The target was a succinylglutamate desuccinylase/aspartoacylase catalytic domain-containing protein.

Target sequence: MSTTTRIWTPVDFNRDGKQTGSLRLPISSDLSAYGWIPIPVVCIKNGDGPTAVLIAGTHGDEYEGQIALLELARSLDPSAITGRIIILPALNFPAVEAGRRVSPLDEGNLNRLYPGEAHGTATQMIAHYVTTAMLPMADLVVDLHSGGRSLDYVPCALIRPCADKQLDDRQMEMLRVFGAPISYITDGKGGGGNTTLPATAEPLGVPVITAELGGGAMLRSYGKELARFAVLRLLDHIGIRADRTLAQPQQTRMMVGGRDGFLYAESDGLFEPAATPGQEVTAGQHAGYLHSIERPTDPPISLTFGTSGLVACRRFPTLTKRGDCLYTLMQDVEGAARK

Starting minibinder: SEEAEMVREATKKMYEQLSNPKAKRLNLEISALFIKVLDDINAGKFDEARRVLDRVEELIGEIAATGPETEIVVENLKQILAIVRLEVNTAERQ

Predicted structure:
Amino acid sequence: MSTTTRIWTPVDFNRDGKQTGSLRLPISSDLSAYGWIPIPVVCIKNGDGPTAVLIAGTHGDEYEGQIALLELARSLDPSAITGRIIILPALNFPAVEAGRRVSPLDEGNLNRLYPGEAHGTATQMIAHYVTTAMLPMADLVVDLHSGGRSLDYVPCALIRPCADKQLDDRQMEMLRVFGAPISYITDGKGGGGNTTLPATAEPLGVPVITAELGGGAMLRSYGKELARFAVLRLLDHIGIRADRTLAQPQQTRMMVGGRDGFLYAESDGLFEPAATPGQEVTAGQHAGYLHSIERPTDPPISLTFGTSGLVACRRFPTLTKRGDCLYTLMQDVEGAARK
Amino acid sequence: SEEAEMVREATKKMYEQLSNPKAKRLNLEISALFIKVLDDINAGKFDEARRVLDRVEELIGEIAATGPETEIVVENLKQILAIVRLEVNTAERQ
Repeated sequence: MSTTTRIWTPVDFNRDGKQTGSLRLPISSDLSAYGWIPIPVVCIKNGDGPTAVLIAGTHGDEYEGQIALLELARSLDPSAITGRIIILPALNFPAVEAGRRVSPLDEGNLNRLYPGEAHGTATQMIAHYVTTAMLPMADLVVDLHSGGRSLDYVPCALIRPCADKQLDDRQMEMLRVFGAPISYITDGKGGGGNTTLPATAEPLGVPVITAELGGGAMLRSYGKELARFAVLRLLDHIGIRADRTLAQPQQTRMMVGGRDGFLYAESDGLFEPAATPGQEVTAGQHAGYLHSIERPTDPPISLTFGTSGLVACRRFPTLTKRGDCLYTLMQDVEGAARK
Repeated sequence: SEEAEMVREATKKMYEQLSNPKAKRLNLEISALFIKVLDDINAGKFDEARRVLDRVEELIGEIAATGPETEIVVENLKQILAIVRLEVNTAERQ
């Protein structure tokens, strides 16, 4: 199952100080038979203590987390911490360099390829490295996303529910420390199943906090600032920073979601939304229009919400195909399953 | 408060992106009004907070009217507006 990773690095994760370097992803191509592609990494360490692994650029068109982590990589001082912070600001670097959700090398969606393969595609090797080299060291993983080209999110943080009650309680507390406007517990049906980073981290007892910070492949200033402050709060929470002034839980709205809250396009067309991310809606409320290009004199299809809830994210592109998800809704947590 | 600091930092970045003097002045006013709303939330003044946010929405429209170059800033301000409206509703439920 787990074989030795084929990615190597001159970075010594046990050395104190701030190191900047690259993971080296091996490639063989027409112009480079024995080459490698850099994946940027920063390691900030001072003595023994907790390890945080901070990830952005799992998808290459999601920028708030990438910039927040670059800012933190510059500003965090080894003398002000106890433990280790590993920053991977552009994990799927080929995808980041191309400005794409998936890697142009192999069309790989990194968050659908965990636990990875040592001798697989480039993207599978990245997933394998995180699984075999990063997760075993980690006391916390923060994985920063946005909606990319296809979605626009209200800024939120999320966890995968765990059977291990102790891990589950830790992740719940960390959601409150993260302090996004919305926090939610996934039901696992949003895609990925057992091929995601959180699913791979769970058997190892590693808490993973995931964030969705914006959308449309834009840079949302609030989402970037949220990520920077929330990471600092989590570092304080696990005891890496000495002052711990930001360790306290923040106001957040705890919600649940799943496919029952999705509204889909039933035909091709041009999507004209009537609701925005962060808006409260009721069942039967007007959700917008879907305009036919092919039948230009037809009245548009009137869209309505099938359930009540908060619009957590909305389709960003206007051009729409049958089957595209237009909205996802979330509901407030009812007591029973989470207390 | 930390959220006030986050809002100030986000709107400061937007100030730097604007070139029109009227748009810059409106952005500063909007930033101050967001801070007032956060204070209103803490004081339990939810109806007043909503009235201030309605004013913020009008001011965002005035920024948009200064020219198409404001589009990115306008979209970011609209996002902050939506988030703060959500926070008013969240705080009122508690």

All structures and binding effects described here were computed, not measured.

## Mutant 1: Leu86Gln

Binder Leu86, on helix 4, rested against target Ile182, Arg253 and Leu310. With Leu86Gln applied, binding was predicted to weaken sharply, leaving the starting design as the incumbent. The mutant could not be placed reliably on the target; presumably an amide was a poor match for this largely nonpolar patch.

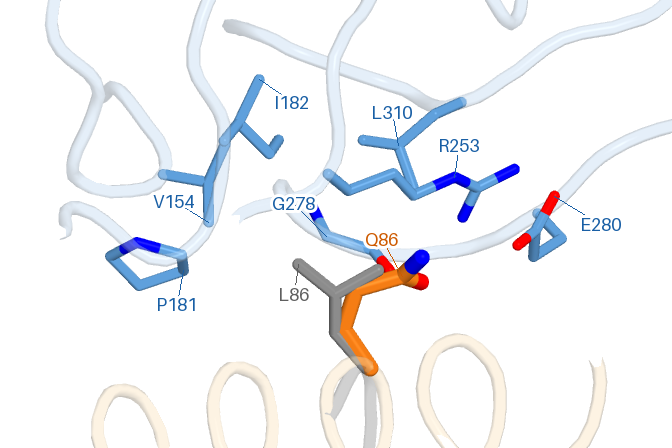
Leu86Gln laid onto the earlier pose near target Ile182, Arg253 and Leu310, with the old side chain gray, the new one orange and target residues blue. Dashes in these pictures mark polar contacts in a single prediction; only those that persist from model to model count as bonds in the text.

## Mutant 2: Ile83Glu

One turn earlier, binder Ile83 nestled against target Pro155, Pro181 and Tyr222. For Ile83Glu, the computed verdict was much weaker binding than the incumbent's. No trustworthy bound arrangement emerged, probably because a carboxylate would lose water among those rings without finding a compensating charge.

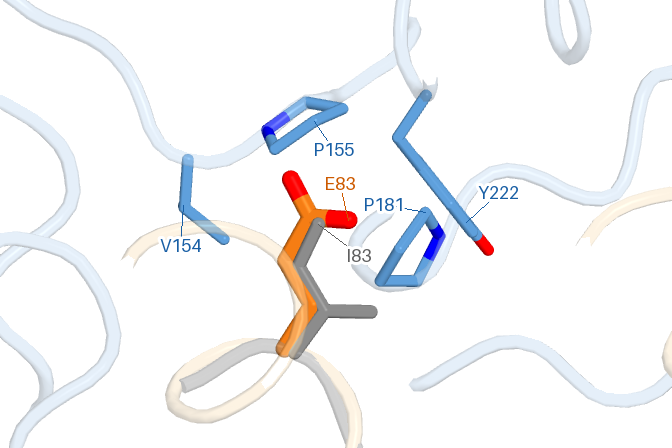
Ile83Glu laid onto the earlier pose, with target Pro155, Pro181 and Tyr222.

## Mutant 3: Glu2Phe/Met14Leu

On binder helix 1, Glu2 touched target Phe229 and Leu246 and formed a salt bridge with Arg233, while binder Met14 only grazed target Ser221. The Glu2Phe/Met14Leu form was predicted to grip far more tightly and became the incumbent.

Phe2 lay against target Phe229, Arg233 and the Ala247 to Pro249 loop, and Leu14 settled onto target Ser221. Binder Glu3 also gained a hydrogen bond to the backbone of target Gln250. Aromatic packing plausibly outweighed the lost salt bridge, although neither replacement was tested alone.

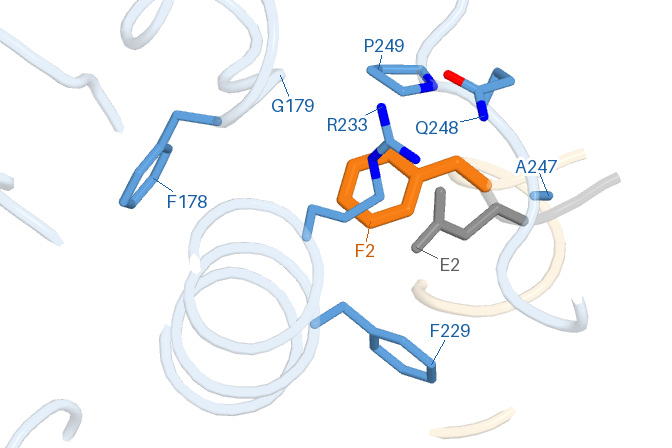
Glu2Phe beside target Phe229, Arg233, Ala247 and Pro249.

## Mutant 4: Glu3Asn/Asn76Trp

Binder Glu3 and Asn76 hydrogen-bonded to the target backbone at Gln250 and Ser221, respectively. After Glu3Asn/Asn76Trp, predicted affinity was far lower. The modelled complex was too uncertain to read contacts from. The shorter Asn3 may have fallen short of its partner, or the bulky Trp76 may not have fitted.

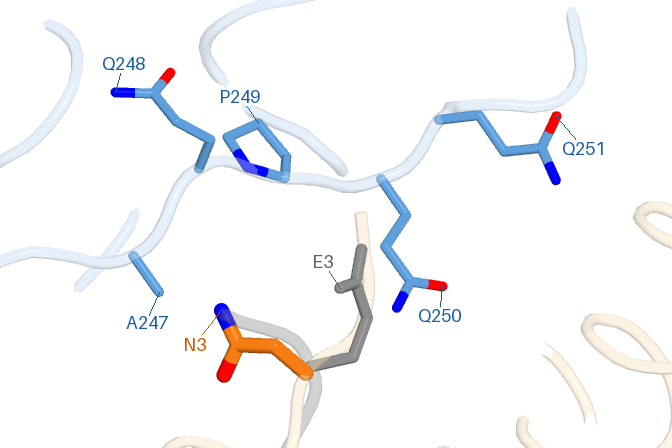
Glu3Asn laid onto the earlier pose, by target Pro249, Gln250 and Gln251.

## Mutant 5: Gln79Ala

Binder Gln79 leaned on target Arg220. With Gln79Ala applied, binding was expected to stay about the same, and the incumbent was kept. Alanine made no lasting target contact, and binder Lys13 lost a salt bridge to target Glu71, suggesting that neither that bridge nor the glutamine contributed much.

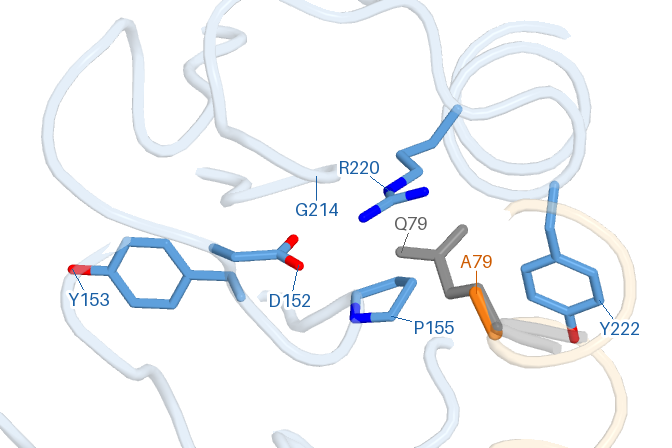
Gln79Ala near target Asp152, Tyr153 and Arg220.

## Mutant 6: Glu87Phe

Binder Glu87, on helix 4, only brushed target Pro181 and Tyr222. For Glu87Phe, the prediction was greatly improved binding, making this the new incumbent.

The ring packed against target Pro181 and Gln251. Elsewhere, binder Glu3 gained a hydrogen bond to the backbone of target Gln251, and binder Ala10 reached target Tyr222. The likely benefit came from covering the proline with a nonpolar side chain in place of a poorly engaged charge.

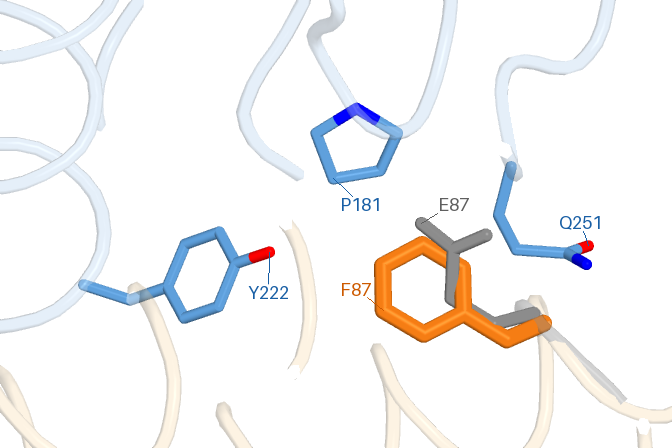
Glu87Phe with target Pro181, Tyr222 and Gln251.

## Mutant 7: Glu3Thr/Phe87Gln

Binder Glu3 held the target loop from Pro249 to Gln251, and binder Phe87 covered target Pro181 and Gln251. The Glu3Thr/Phe87Gln form was modelled as gripping far less tightly. Thr3 touched only target Ala247, and Gln87 scarcely reached target Gln250. Losing the hydrogen bonds to the loop and the nonpolar packing could both have mattered, but their costs could not be separated.

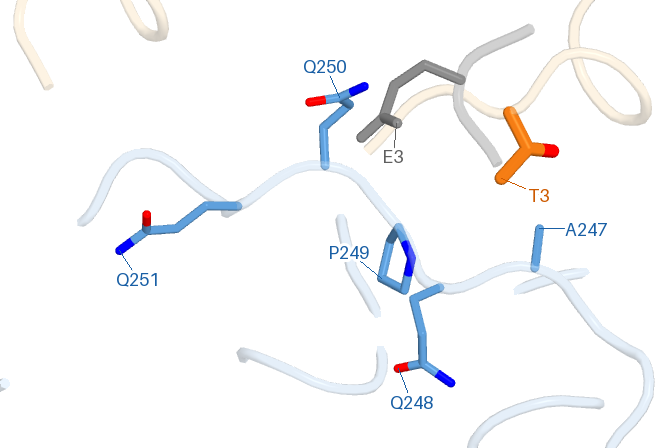
Glu3Thr alongside the target loop from Ala247 to Gln251.

## Mutant 8: Lys13Arg/Ala91Arg

Binder Lys13 sat near the like charge of target Lys224, and binder Ala91 hardly met target Gln251. After Lys13Arg/Ala91Arg, computed affinity was essentially the same, so neither was kept. Arg13 formed salt bridges with target Glu71 and Glu225 but remained near Lys224, while Arg91 hydrogen-bonded to target Gln250. Binder Glu3 lost part of its hold on the target loop, perhaps cancelling those gains.

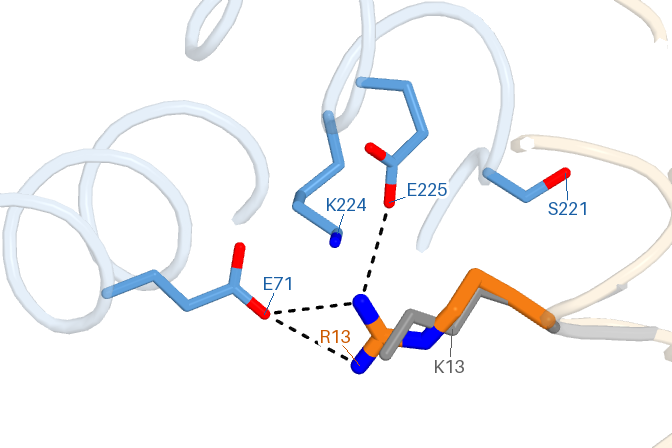
Lys13Arg among target Glu71, Lys224 and Glu225.

## Mutant 9: Met6Val/Asn42Asp

Binder Met6 contacted target Tyr222, Glu225, Leu226 and Phe229, while Asn42, on binder helix 2, skimmed target Gln250. For Met6Val/Asn42Asp, the computed call was improved binding, and both replacements joined the incumbent.

Each new residue kept its predecessor's neighbours, so those contacts did not explain the gain. Binder Val7 now reached target Tyr222, however, and binder Lys13 regained its bridge to target Glu71. The smaller valine may have let helix 1 seat better, though Asp42 could also have contributed.

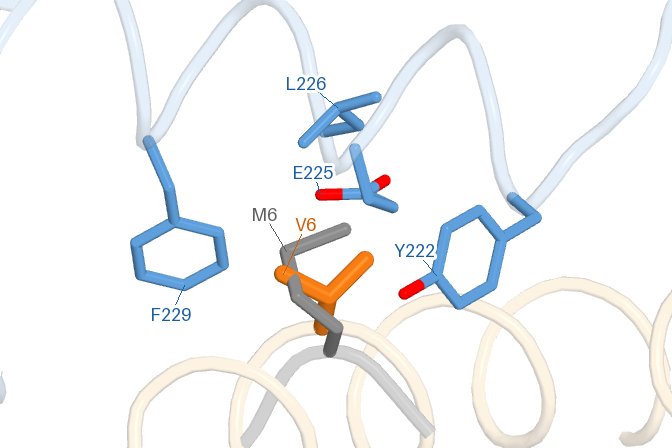
Met6Val against target Tyr222, Glu225, Leu226 and Phe229.

## Mutant 10: Gln79Asp/Leu86Ile

Binder Gln79 now hydrogen-bonded to the backbone of target Tyr153 as well as touching Arg220, and binder Leu86 lay on target Ile182 and Leu310. With Gln79Asp/Leu86Ile applied, predicted binding held roughly steady, and the incumbent stayed. Asp79 made a salt bridge with target Arg220, while Ile86 met target Val154, Gly278 and Leu310. Unlike glutamine, isoleucine kept position 86 hydrophobic, which probably made it tolerable.

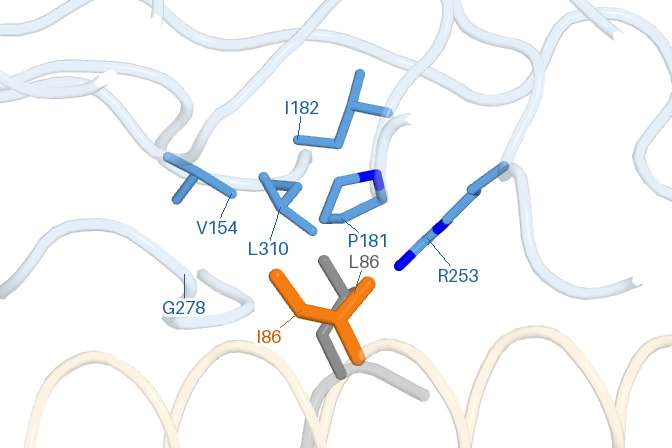
Leu86Ile near target Val154, Ile182, Gly278 and Leu310.

## Mutant 11: Gln79Arg

This replacement again changed binder Gln79, the neighbour of target Tyr153 and Arg220. The Gln79Arg form was predicted to grip less tightly than the incumbent.

Arg79 kept the bond to target Tyr153 and added a salt bridge to Asp152, but brought a positive charge close to target Arg220. Binder Glu75 also lost its contacts with target Met218 and Arg220. Since alanine and aspartate had been tolerated, repulsion or excess bulk seemed the likely cause.

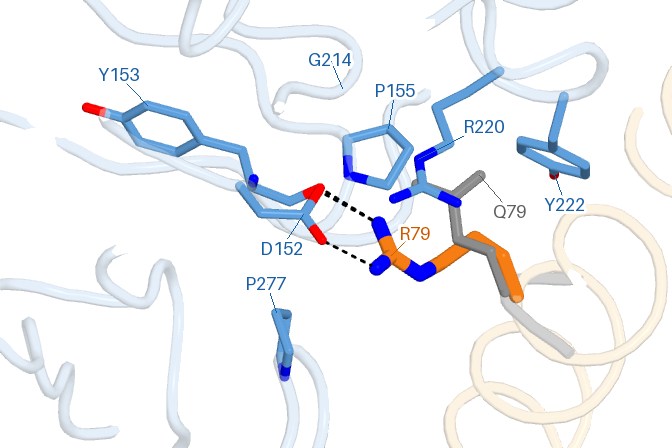
Gln79Arg with target Asp152, Tyr153, Arg220 and Pro277.

## Mutant 12: Ser1Tyr/Glu75Ile

Binder Ser1 made glancing contact with target Ala247 and Gln250. Binder Glu75 rested on target Met218 and hydrogen-bonded through its own backbone to target Arg220. After Ser1Tyr/Glu75Ile, modelled affinity was lower.

Tyr1 lay against target Gln250, and Ile75 kept target Met218 but lost the backbone bond. Binder Glu3 and Gln79 also lost their bonds to target Gln251 and Tyr153, respectively. The added packing apparently failed to repay these losses, for which either replacement could have been responsible.

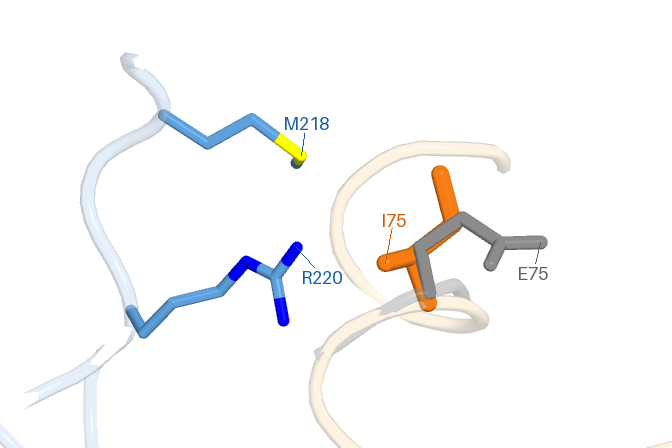
Glu75Ile beside target Met218 and Arg220.

## Mutant 13: Val6Ile/Val7Ile

Both binder valines touched target Tyr222, with Val6 also meeting target Glu225, Leu226 and Phe229. With Val6Ile/Val7Ile applied, binding was expected to remain much as before, and the valines stayed. The isoleucines had the same partners, suggesting room for slightly larger side chains but little reward for them.

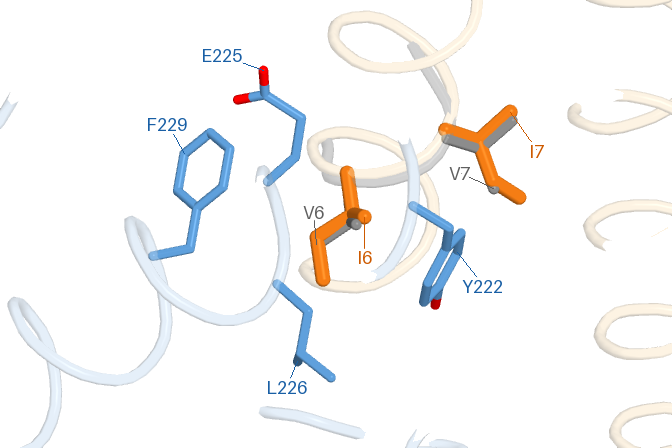
Val6Ile/Val7Ile facing target Tyr222, Glu225, Leu226 and Phe229.

## Mutant 14: Asp42Asn/Phe87Leu

Binder Asp42 lay just within reach of target Gln250, while binder Phe87 contacted target Pro181, Tyr222 and Gln251. For Asp42Asn/Phe87Leu, the computed verdict was little change from the incumbent, which was retained.

Asn42 remained peripheral. Leu87 still covered target Pro181 and Gln251 and added a hydrogen bond from its backbone to the latter. Barring offsetting effects, this suggested that position 87 needed hydrophobic bulk more than aromaticity, and that charge at position 42 mattered little.

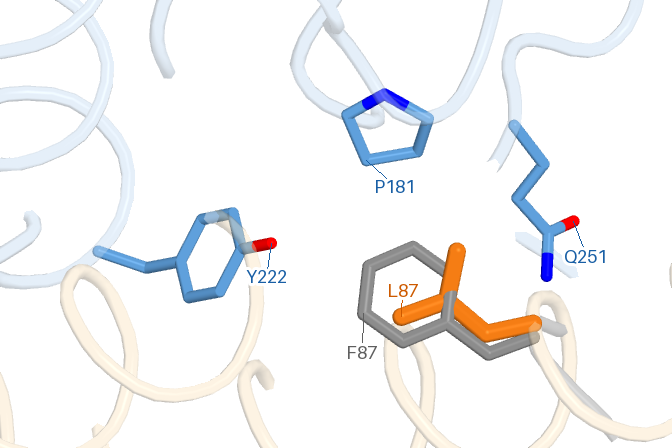
Phe87Leu with target Pro181, Tyr222 and Gln251.

## The overall best and what the target wants

The best design was mutant 9, carrying Glu2Phe/Met6Val/Met14Leu/Asn42Asp/Glu87Phe relative to the start. It was predicted to bind far better than the starting design, with a confidently modelled interface.

Final sequence: SFEAEVVREATKKLYEQLSNPKAKRLNLEISALFIKVLDDIDAGKFDEARRVLDRVEELIGEIAATGPETEIVVENLKQILAIVRLFVNTAERQ

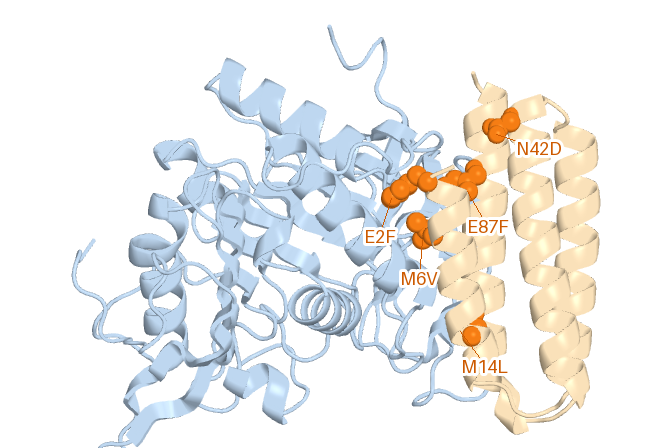
The final complex, with the target pale blue, the binder pale orange and side chains that differ from the start as orange spheres.

The predictions favored a hydrophobic face built from binder helices 1 and 4. On helix 1, that meant Phe2 between target Phe229 and the Pro249 loop, valine or isoleucine at positions 6 and 7 by target Tyr222, and Leu14 on target Ser221, though all of this rested on paired replacements. Single replacements gave firmer evidence on helix 4, favoring nonpolar side chains at 83 and 87 around target Pro181, and at 86 against target Leu310.

Around that face, the favored designs kept hydrogen bonds from binder Glu3 and Asn76 to the target backbone, and from the backbone of binder Glu75 to target Arg220. Binder positions 13, 42 and 91 looked permissive, as did 79 apart from arginine, and extra salt bridges were no guarantee of better predicted binding. Above all, the predictions argued against polar or charged side chains at binder positions 83, 86 and 87, and against a bulky positive residue beside target Arg220.